The target was a DUF2294 domain-containing protein from unclassified Cyanobacteriota, possibly a single domain of the full protein.

Target sequence: MDTNEVELSRSQIPAFPTREQLESTLSRHVQSLYASLLGQQPDDTTCQLLDTRLAFFLENAITQPERLLFESDRKELAQQVRSSLDEILQPRLQALIEAMVNVSVCDLLTSAQLETRRISIIAILAERPKTNNSPNQQID

Starting nanobody, numbered sequentially along the chain: QVQLQESGGGLVQAGGSLRLSCAASGNISGILLMGWYRQAPGKEREFVAGIIRGEEVYADSVKGRFTISRDNAKNTVYLQMNSLKPEDTAVYYCAAQDLLEVRAYWGQGTQVTVSS

Folding the sequences together gives this model.
């Protein structure tokens, strides 16, 4: 009785997420991290997982002071502010991603376009995250 | 953590002046920006003025009328608001962007009302 209940509970410990569930969870947490920095949410945050790569795209994710600096021809200061924010964000973003995908991040690339107010993030993973998707549609 | 304390809001006639102050306390070593946002009813919160890396930055709508200044000994920023217009009516929030916690901190807000 006890052993069977424990094993049944362990074998029913949640299956891995689908790729889509993982992408949704990642999008929400990355949006929350950037929203806390901005004081309001980005307009849109999306995530796509392809093999060992994650891509995030954040719309309207540049702070208002950064935009004003860029638009008022103080672009060098705007870039210095962005660089400072990115230095601090990068380890937090890495830790957040690793916690959710349960594999190591090998490389993390962040780019901001101040003119269009977009941020892109590419994470290179050490291996595929475990997901509960069908293995096969592309192969046949 | 950072705590922000605002003061100085109130009711004033158009053309008048007010001075807001915001004192920061707590672990302030990582503050990148300190300044002011405002929010009028039915509108999004908008940046007004701030000090970033020692440089003053102003929204276009307030340039020439508002002046931001900082007393480093008191960790306090001041917003001198001159030539106030009814369009300046809003709740004014002190804000600090903190690199250590990767977050913005906000005061409770202070109402500024400019009557015609």
């Amino acid at each position: 009785m006890d052993t069977n209940e424990v094993e049944l509970s362990r074998s029913q410990i949640p299956a891995f997420p689908t790729r889509e569930q993982l992408e949704s969870t990642l999008s929400r947490h990355v949006q929350s991290l950037y929203a806390s920095l901005l004081g309001q949410q980005p307009d849109d945050t999306t995530c796509q997982l392809l093999d060992t790569r994650l891509a995030f795209f954040l719309e309207n994710a540049i702070t208002q002071p950064e935009r004003l600096l860029f638009e008022s021809d103080r672009k060098e200061l705007a870039q210095q502010v962005r660089s400072s924010l990115d230095e601090i964000l990068q380890p937090r973003l890495q830790a957040l991603i690793e916690a959710m995908v349960n594999v190591s991040v090998c490389d993390l690339l962040t780019s901001a376009q101040l003119e269009t107010r977009r941020i892109s993030i590419i994470a290179i993973l050490a291996e595929r995250p475990k997901t509960n998707n069908s293995p096969n549609q592309q192969i046949d | 953590q950072v705590q922000l304390q605002e003061s100085g809001g109130g009711l004033v006639q158009a053309g008048g002046s007010l001075r807001l102050s915001c004192a920061a306390s707590g672990n302030i070593s990582g503050i990148l920006l300190m300044g002011w946002y405002r929010q009028a009813p039915g509108k999004e919160r908008e940046f007004v003025a701030g000090i970033i890396r020692g440089e003053e930055v102003y929204a276009d709508s307030v340039k020439g009328r508002f002046t931001i200044s900082r007393d480093n000994a008191k960790n306090t920023v001041y917003l001198q608001m001159n030539s106030l217009k009814p369009e300046d009516t809003a709740v004014y929030y002190c804000a600090a962007q903190d690199l250590l916690e990767v977050r913005a901190y906000w005061g409770q807000g202070t109402q500024v009302t400019v009557s015609s």

All structures and outcomes were computed rather than measured, with each effect inferred by comparing predicted interfaces.

## Trial 1: A104→H

Benchmarked against the starting design, the A104→H variant ranked higher for predicted binding. In the binder's CDR3, alanine had formed a backbone-to-backbone hydrogen bond with target S36. Histidine kept that bond and also packed against target L38 and G39, at the end of a helix. Glycine leaves its backbone exposed, so it plausibly offered a good resting place for the flat ring. Elsewhere, binder R53 gained contact with target V81, and binder V102 lost contact with target L89. This variant became the parent, the design on which further mutations were made.

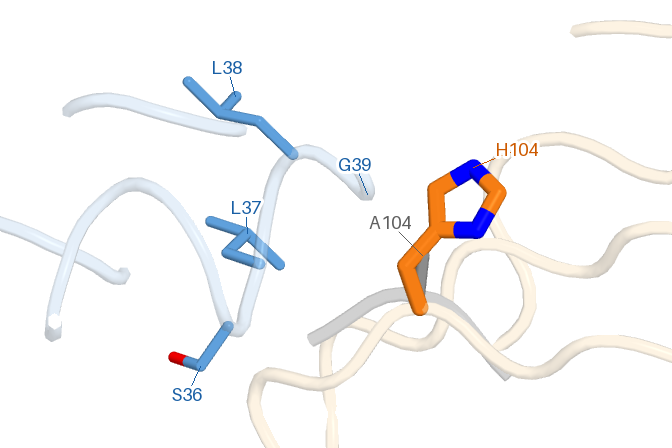
A104→H is shown beside target S36, L37, L38 and G39, with the old side chain gray, the new one orange and the target's residues blue. In every panel, a dashed line is a polar contact in that particular model; only those that persist from model to model count as bonds in the text.

## Trial 2: E56→T

With E56→T, predicted affinity for the target was maintained. This CDR2 residue hydrogen-bonded to target R74 through its backbone, and threonine did the same. Although glutamate near arginine might suggest a salt bridge, the negative charge appeared dispensable. Binder R53 lost its contact with target V81 at no evident cost. The parent was retained.

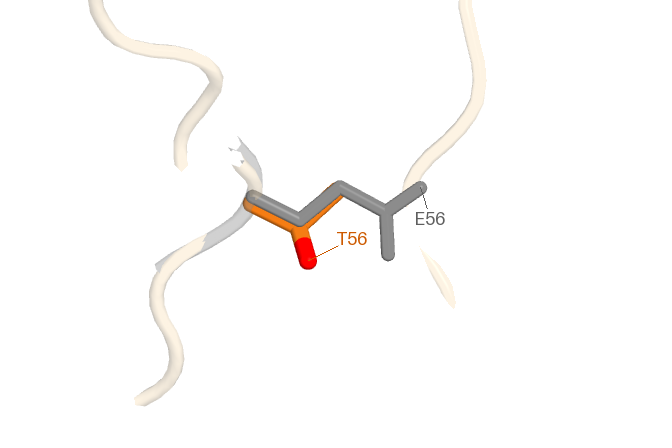
E56→T is shown with no target residue close enough to be drawn.

## Trial 3: H104→R

The modelled interface after H104→R was plausibly far less stable. Histidine had bonded to target S36 and lain against L38 and G39, whereas the arginine variant could not be placed on the target with confidence. A long, charged side chain may have been hard to accommodate where alanine and histidine both fitted, but no reliable contacts were available to test that idea. H104 stayed.

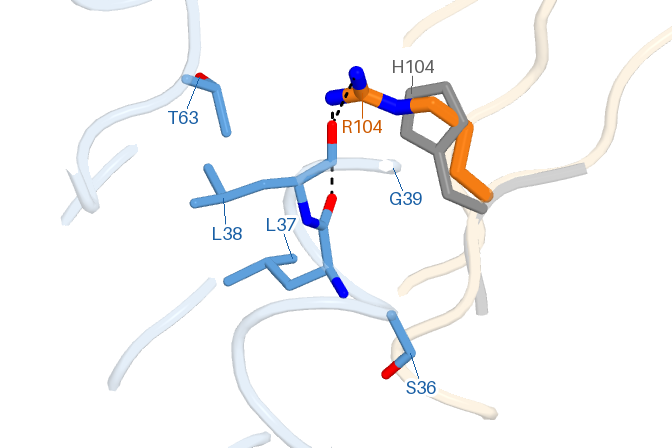
H104→R is shown near target S36, L37, L38, G39 and T63.

## Trial 4: L33→N

With L33→N in CDR1, the binder's hold was predicted to loosen greatly. The binder's leucine had packed against target P65, and asparagine left the complex without a dependable predicted arrangement. A proline ring offers a nonpolar surface, so an amide placed against it would probably give up water without finding new hydrogen-bond partners. The mutation was discarded.

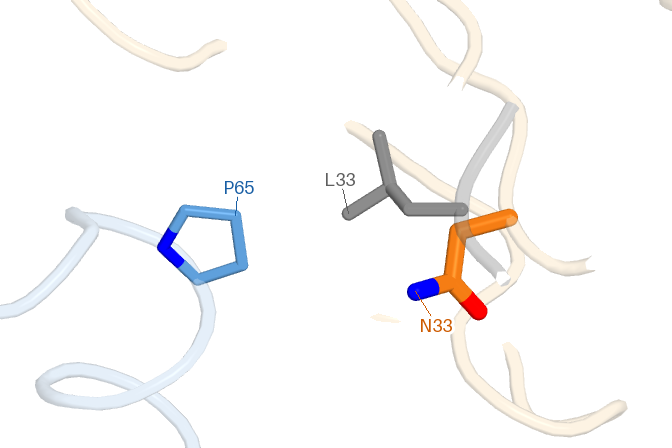
L33→N is shown near target P65, with the variant laid onto the parent's pose.

## Trial 5: I52→V

The I52→V variant ranked level with the parent for predicted binding. In the parent, this CDR2 isoleucine rested on target V81. Valine, one carbon smaller, only grazed target L69, L77 and V81. Binder R53 also lost contact with V81, while binder L99 gained contact with target L85. Either these shifts balanced out or close packing at position 52 mattered little. The parent kept I52.

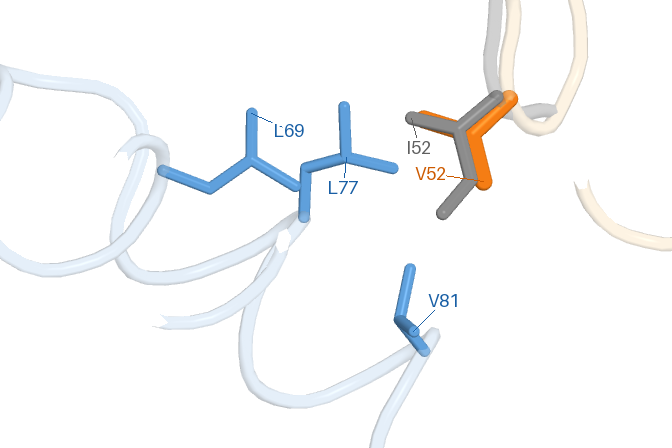
I52→V is shown with target L69, L77 and V81.

## Trial 6: L32→V

Predicted affinity worsened sharply with L32→V. The CDR1 leucine had packed against target L85, but the shorter valine made no persistent contact with the target. The disturbance extended to CDR2, where binder I52 and R53 lost target V81 and binder V57 lost target L68. New contacts from binder I52 to target P65 and from binder L99 to target L85 did not compensate. Leucine's reach probably helped seat the neighboring loop as well as its own, and it was retained.

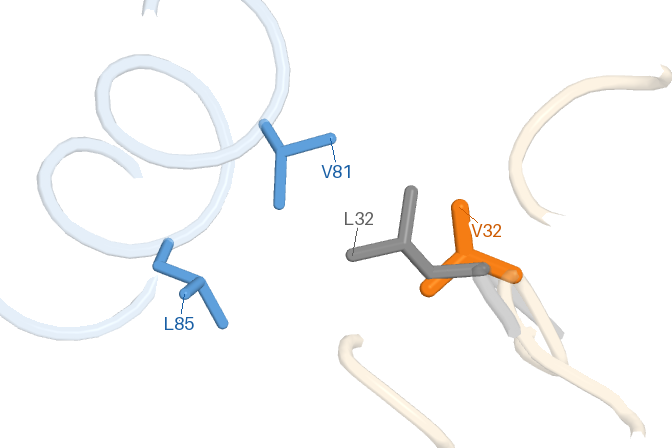
L32→V is shown with target V81 and L85.

## Trial 7: Q97→I

After Q97→I, the modelled interface was plausibly as stable as before. The CDR3 glutamine had packed on target L37 and hydrogen-bonded to its backbone. Isoleucine could not make that bond and only brushed target L37, T63 and L85. However, binder H104 gained a hydrogen bond to the backbone of target L38, which may have offset the loss. The more hydrophobic residue brought no net advantage, and Q97 remained.

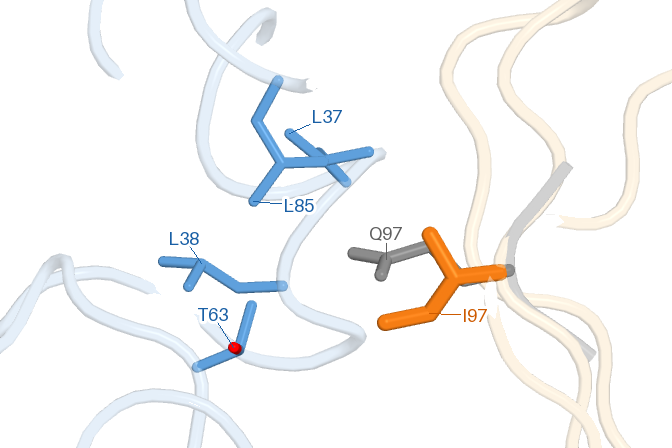
Q97→I is shown with target L37, L38, T63 and L85.

## Trial 8: R53→K

With R53→K, the binder's hold on the target was expected to tighten. Both residues at this CDR2 position packed along target L77, Q80 and V81 and hydrogen-bonded to target S84, so the contacts did not explain the gain. Each offers a hydrocarbon stem and a positively charged tip, and lysine's smaller tip may simply have fitted this helix face more easily. The variant, carrying H104 and K53, became the parent.

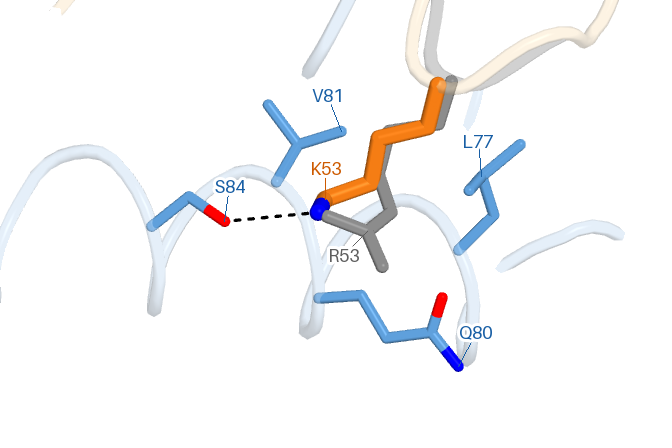
R53→K is shown with target L77, Q80, V81 and S84.

## Trial 9: V102→G

Compared with the new parent, V102→G ranked equally for predicted binding. The CDR3 valine had packed against target L37, I88 and R92 and made a backbone hydrogen bond to target S36. Glycine lost that bond and barely reached the other three residues. Its neighbors, though, gained contacts: binder Q97 packed on target L85, binder L99 packed on target S84, and the backbone of binder E101 bonded to target R92. Removing the side chain apparently let the loop settle differently, trading one set of contacts for another. V102 stayed in the parent.

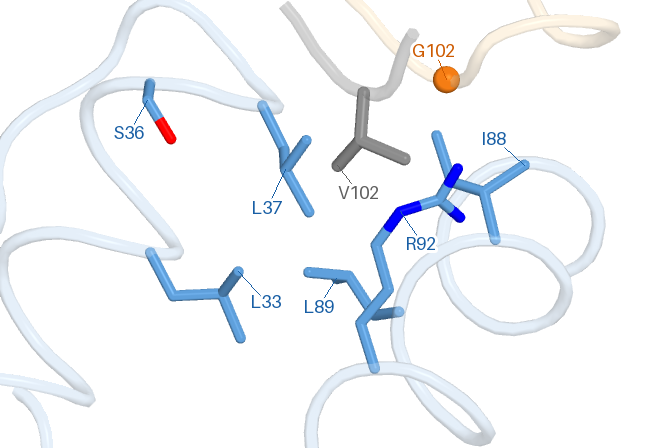
V102→G is shown with target L33, S36, L37, I88, L89 and R92.

## Trial 10: L33→I

With L33→I in the binder, predicted affinity fell steeply. Isoleucine still packed on target P65, and the only contact lost was between binder K53 and target V81. That hardly accounted for the drop, since position 53 had lost the same contact harmlessly in trials 2 and 5. Isoleucine branches closer to the backbone than leucine and may have strained the local structure. Taken with the asparagine result, this suggested that the position needed leucine's shape as well as its nonpolar character. The mutation was dropped.

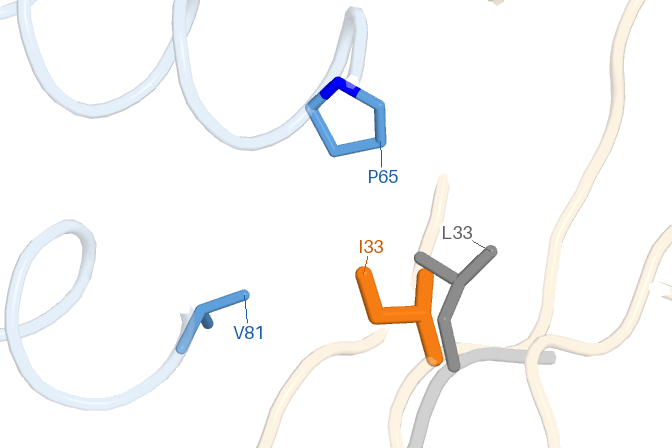
L33→I is shown with target P65 and V81.

## Trial 11: V102→A

The modelled interface after V102→A was plausibly more stable. Alanine kept valine's packing on target R92 but gave up target L37 and I88 and the backbone bond to S36. Binder L99 gained contact with target S84, as it had with glycine at position 102. A methyl group may have been a useful compromise, small enough to let the loop settle yet able to rest on R92 and less flexible than glycine. A102 joined H104 and K53 in the parent.

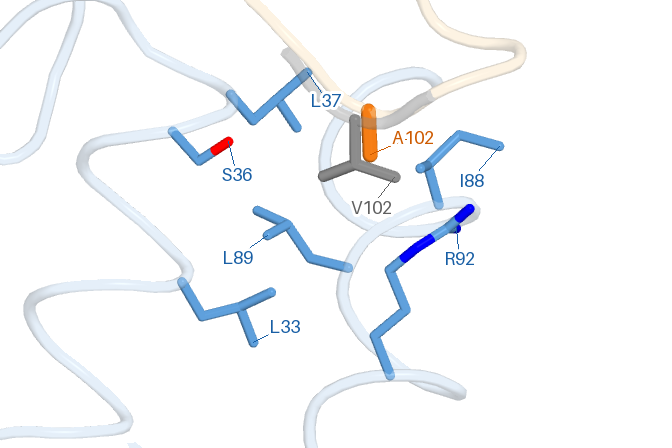
V102→A is shown with target L33, S36, L37, I88, L89 and R92.

## Trial 12: L100→Q

With L100→Q, the binder's hold was predicted to remain about the same. The CDR3 leucine had made only glancing contact with target R92, and the glutamine variant formed a backbone hydrogen bond to it. Because a nonpolar and a polar residue served equally, the side chain probably contributed little to the interface. L100 was kept.

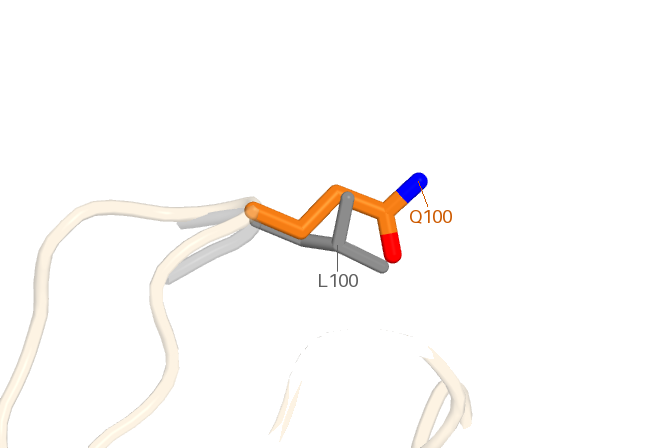
L100→Q is shown with no target residue near enough to be drawn.

## Trial 13: L32→I

The L32→I variant ranked below the parent for predicted binding. Where leucine had packed on target L85, isoleucine only skimmed target V81 and L85, and a new contact between binder Q97 and L85 did not make up the difference. The penalty was milder than valine's had been on an earlier parent. Both replacements branch next to the backbone, which suggested that leucine's more distant branch placed its bulk best against the target helix. L32 was again retained.

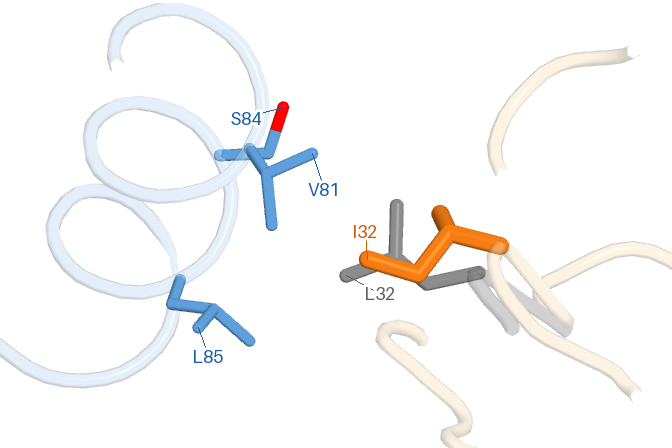
L32→I is shown with target V81, S84 and L85.

## Trial 14: D98→Q

Predicted affinity held steady with D98→Q. Aspartate and glutamine at this CDR3 position both lay at the fringe of target L37, so the negative charge seemed unimportant. Binder A102 gained a backbone hydrogen bond to target S36, while binder L99 lost contact with target S84. The parent was unchanged.

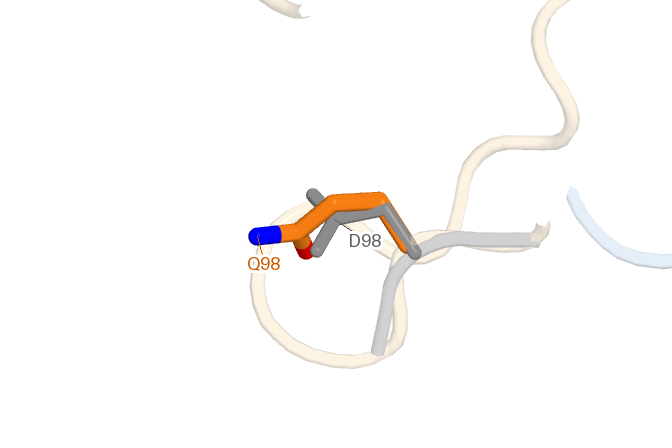
D98→Q is shown with no target residue within drawing range.

## Trial 15: A102→Y

After A102→Y, the modelled interface was plausibly much less stable. Alanine had packed only on target R92, whereas tyrosine pressed against target L33, L37, I88, L89 and R92. Binder H104 also gained contact with target L37. More contacts therefore did not mean a better fit. Since glycine, alanine and valine had all been accommodated, the large ring probably crowded the space between the target's helices or buried its hydroxyl unfavorably. A102 was kept.

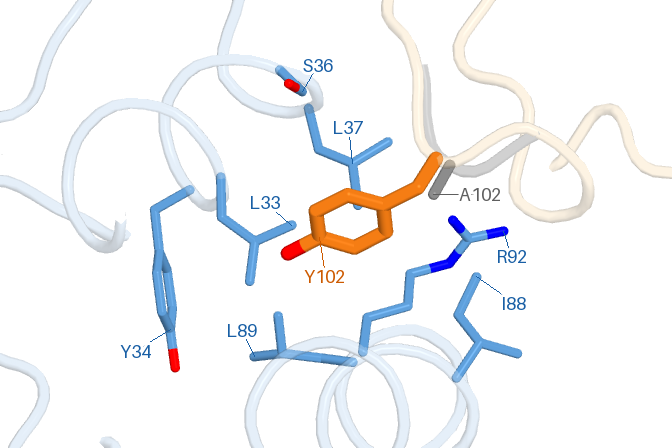
A102→Y is shown with target L33, Y34, S36, L37, I88, L89 and R92.

## The final design and the target's preferences

The best design was that of trial 11, carrying R53→K/V102→A/A104→H. It ranked far above the starting nanobody for predicted binding, and its interface was modelled with confidence.

Final sequence: QVQLQESGGGLVQAGGSLRLSCAASGNISGILLMGWYRQAPGKEREFVAGIIKGEEVYADSVKGRFTISRDNAKNTVYLQMNSLKPEDTAVYYCAAQDLLEARHYWGQGTQVTVSS

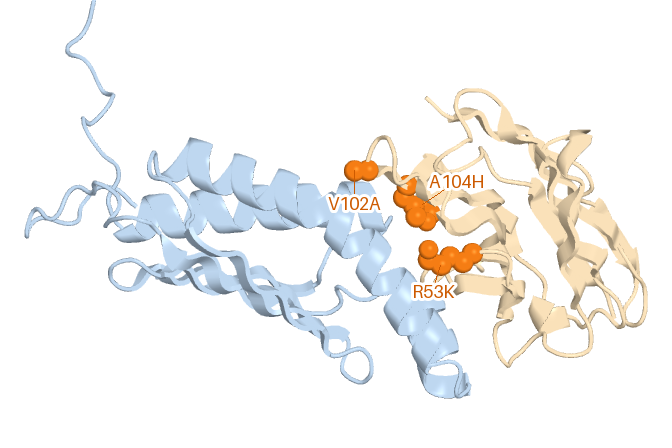
The whole final complex is shown with the target pale blue, the binder pale orange and the side chains that differ from the start as orange spheres.

The predictions favored a binder that covered the target's largely nonpolar helical surface with closely matched side chains. In CDR1, they favored leucine at both 32 and 33, against target L85 and P65 respectively. In CDR2, they favored lysine at 53, lying along target L77, Q80 and V81 and bonding to S84. In CDR3, they favored a small alanine at 102 against target R92 and a compact histidine ring at 104 over target L38 and G39.

Several unmutated binder residues completed the modelled interface, although their preferences went untested. R45 and F47 made backbone hydrogen bonds to target Q64, and F47 also packed on target Q64, P65 and L68. Binder E55 rested on target L77, V57 on L68 and L69, L99 on S84 and I88, and W106 on G39. Binder positions 52, 56, 97, 98 and 100 each tolerated the one substitution tried, without benefit.

The predictions disfavored side chains branched next to the backbone at binder positions 32 and 33, a polar amide at 33, a bulky aromatic ring at 102 and a long, charged arginine at 104.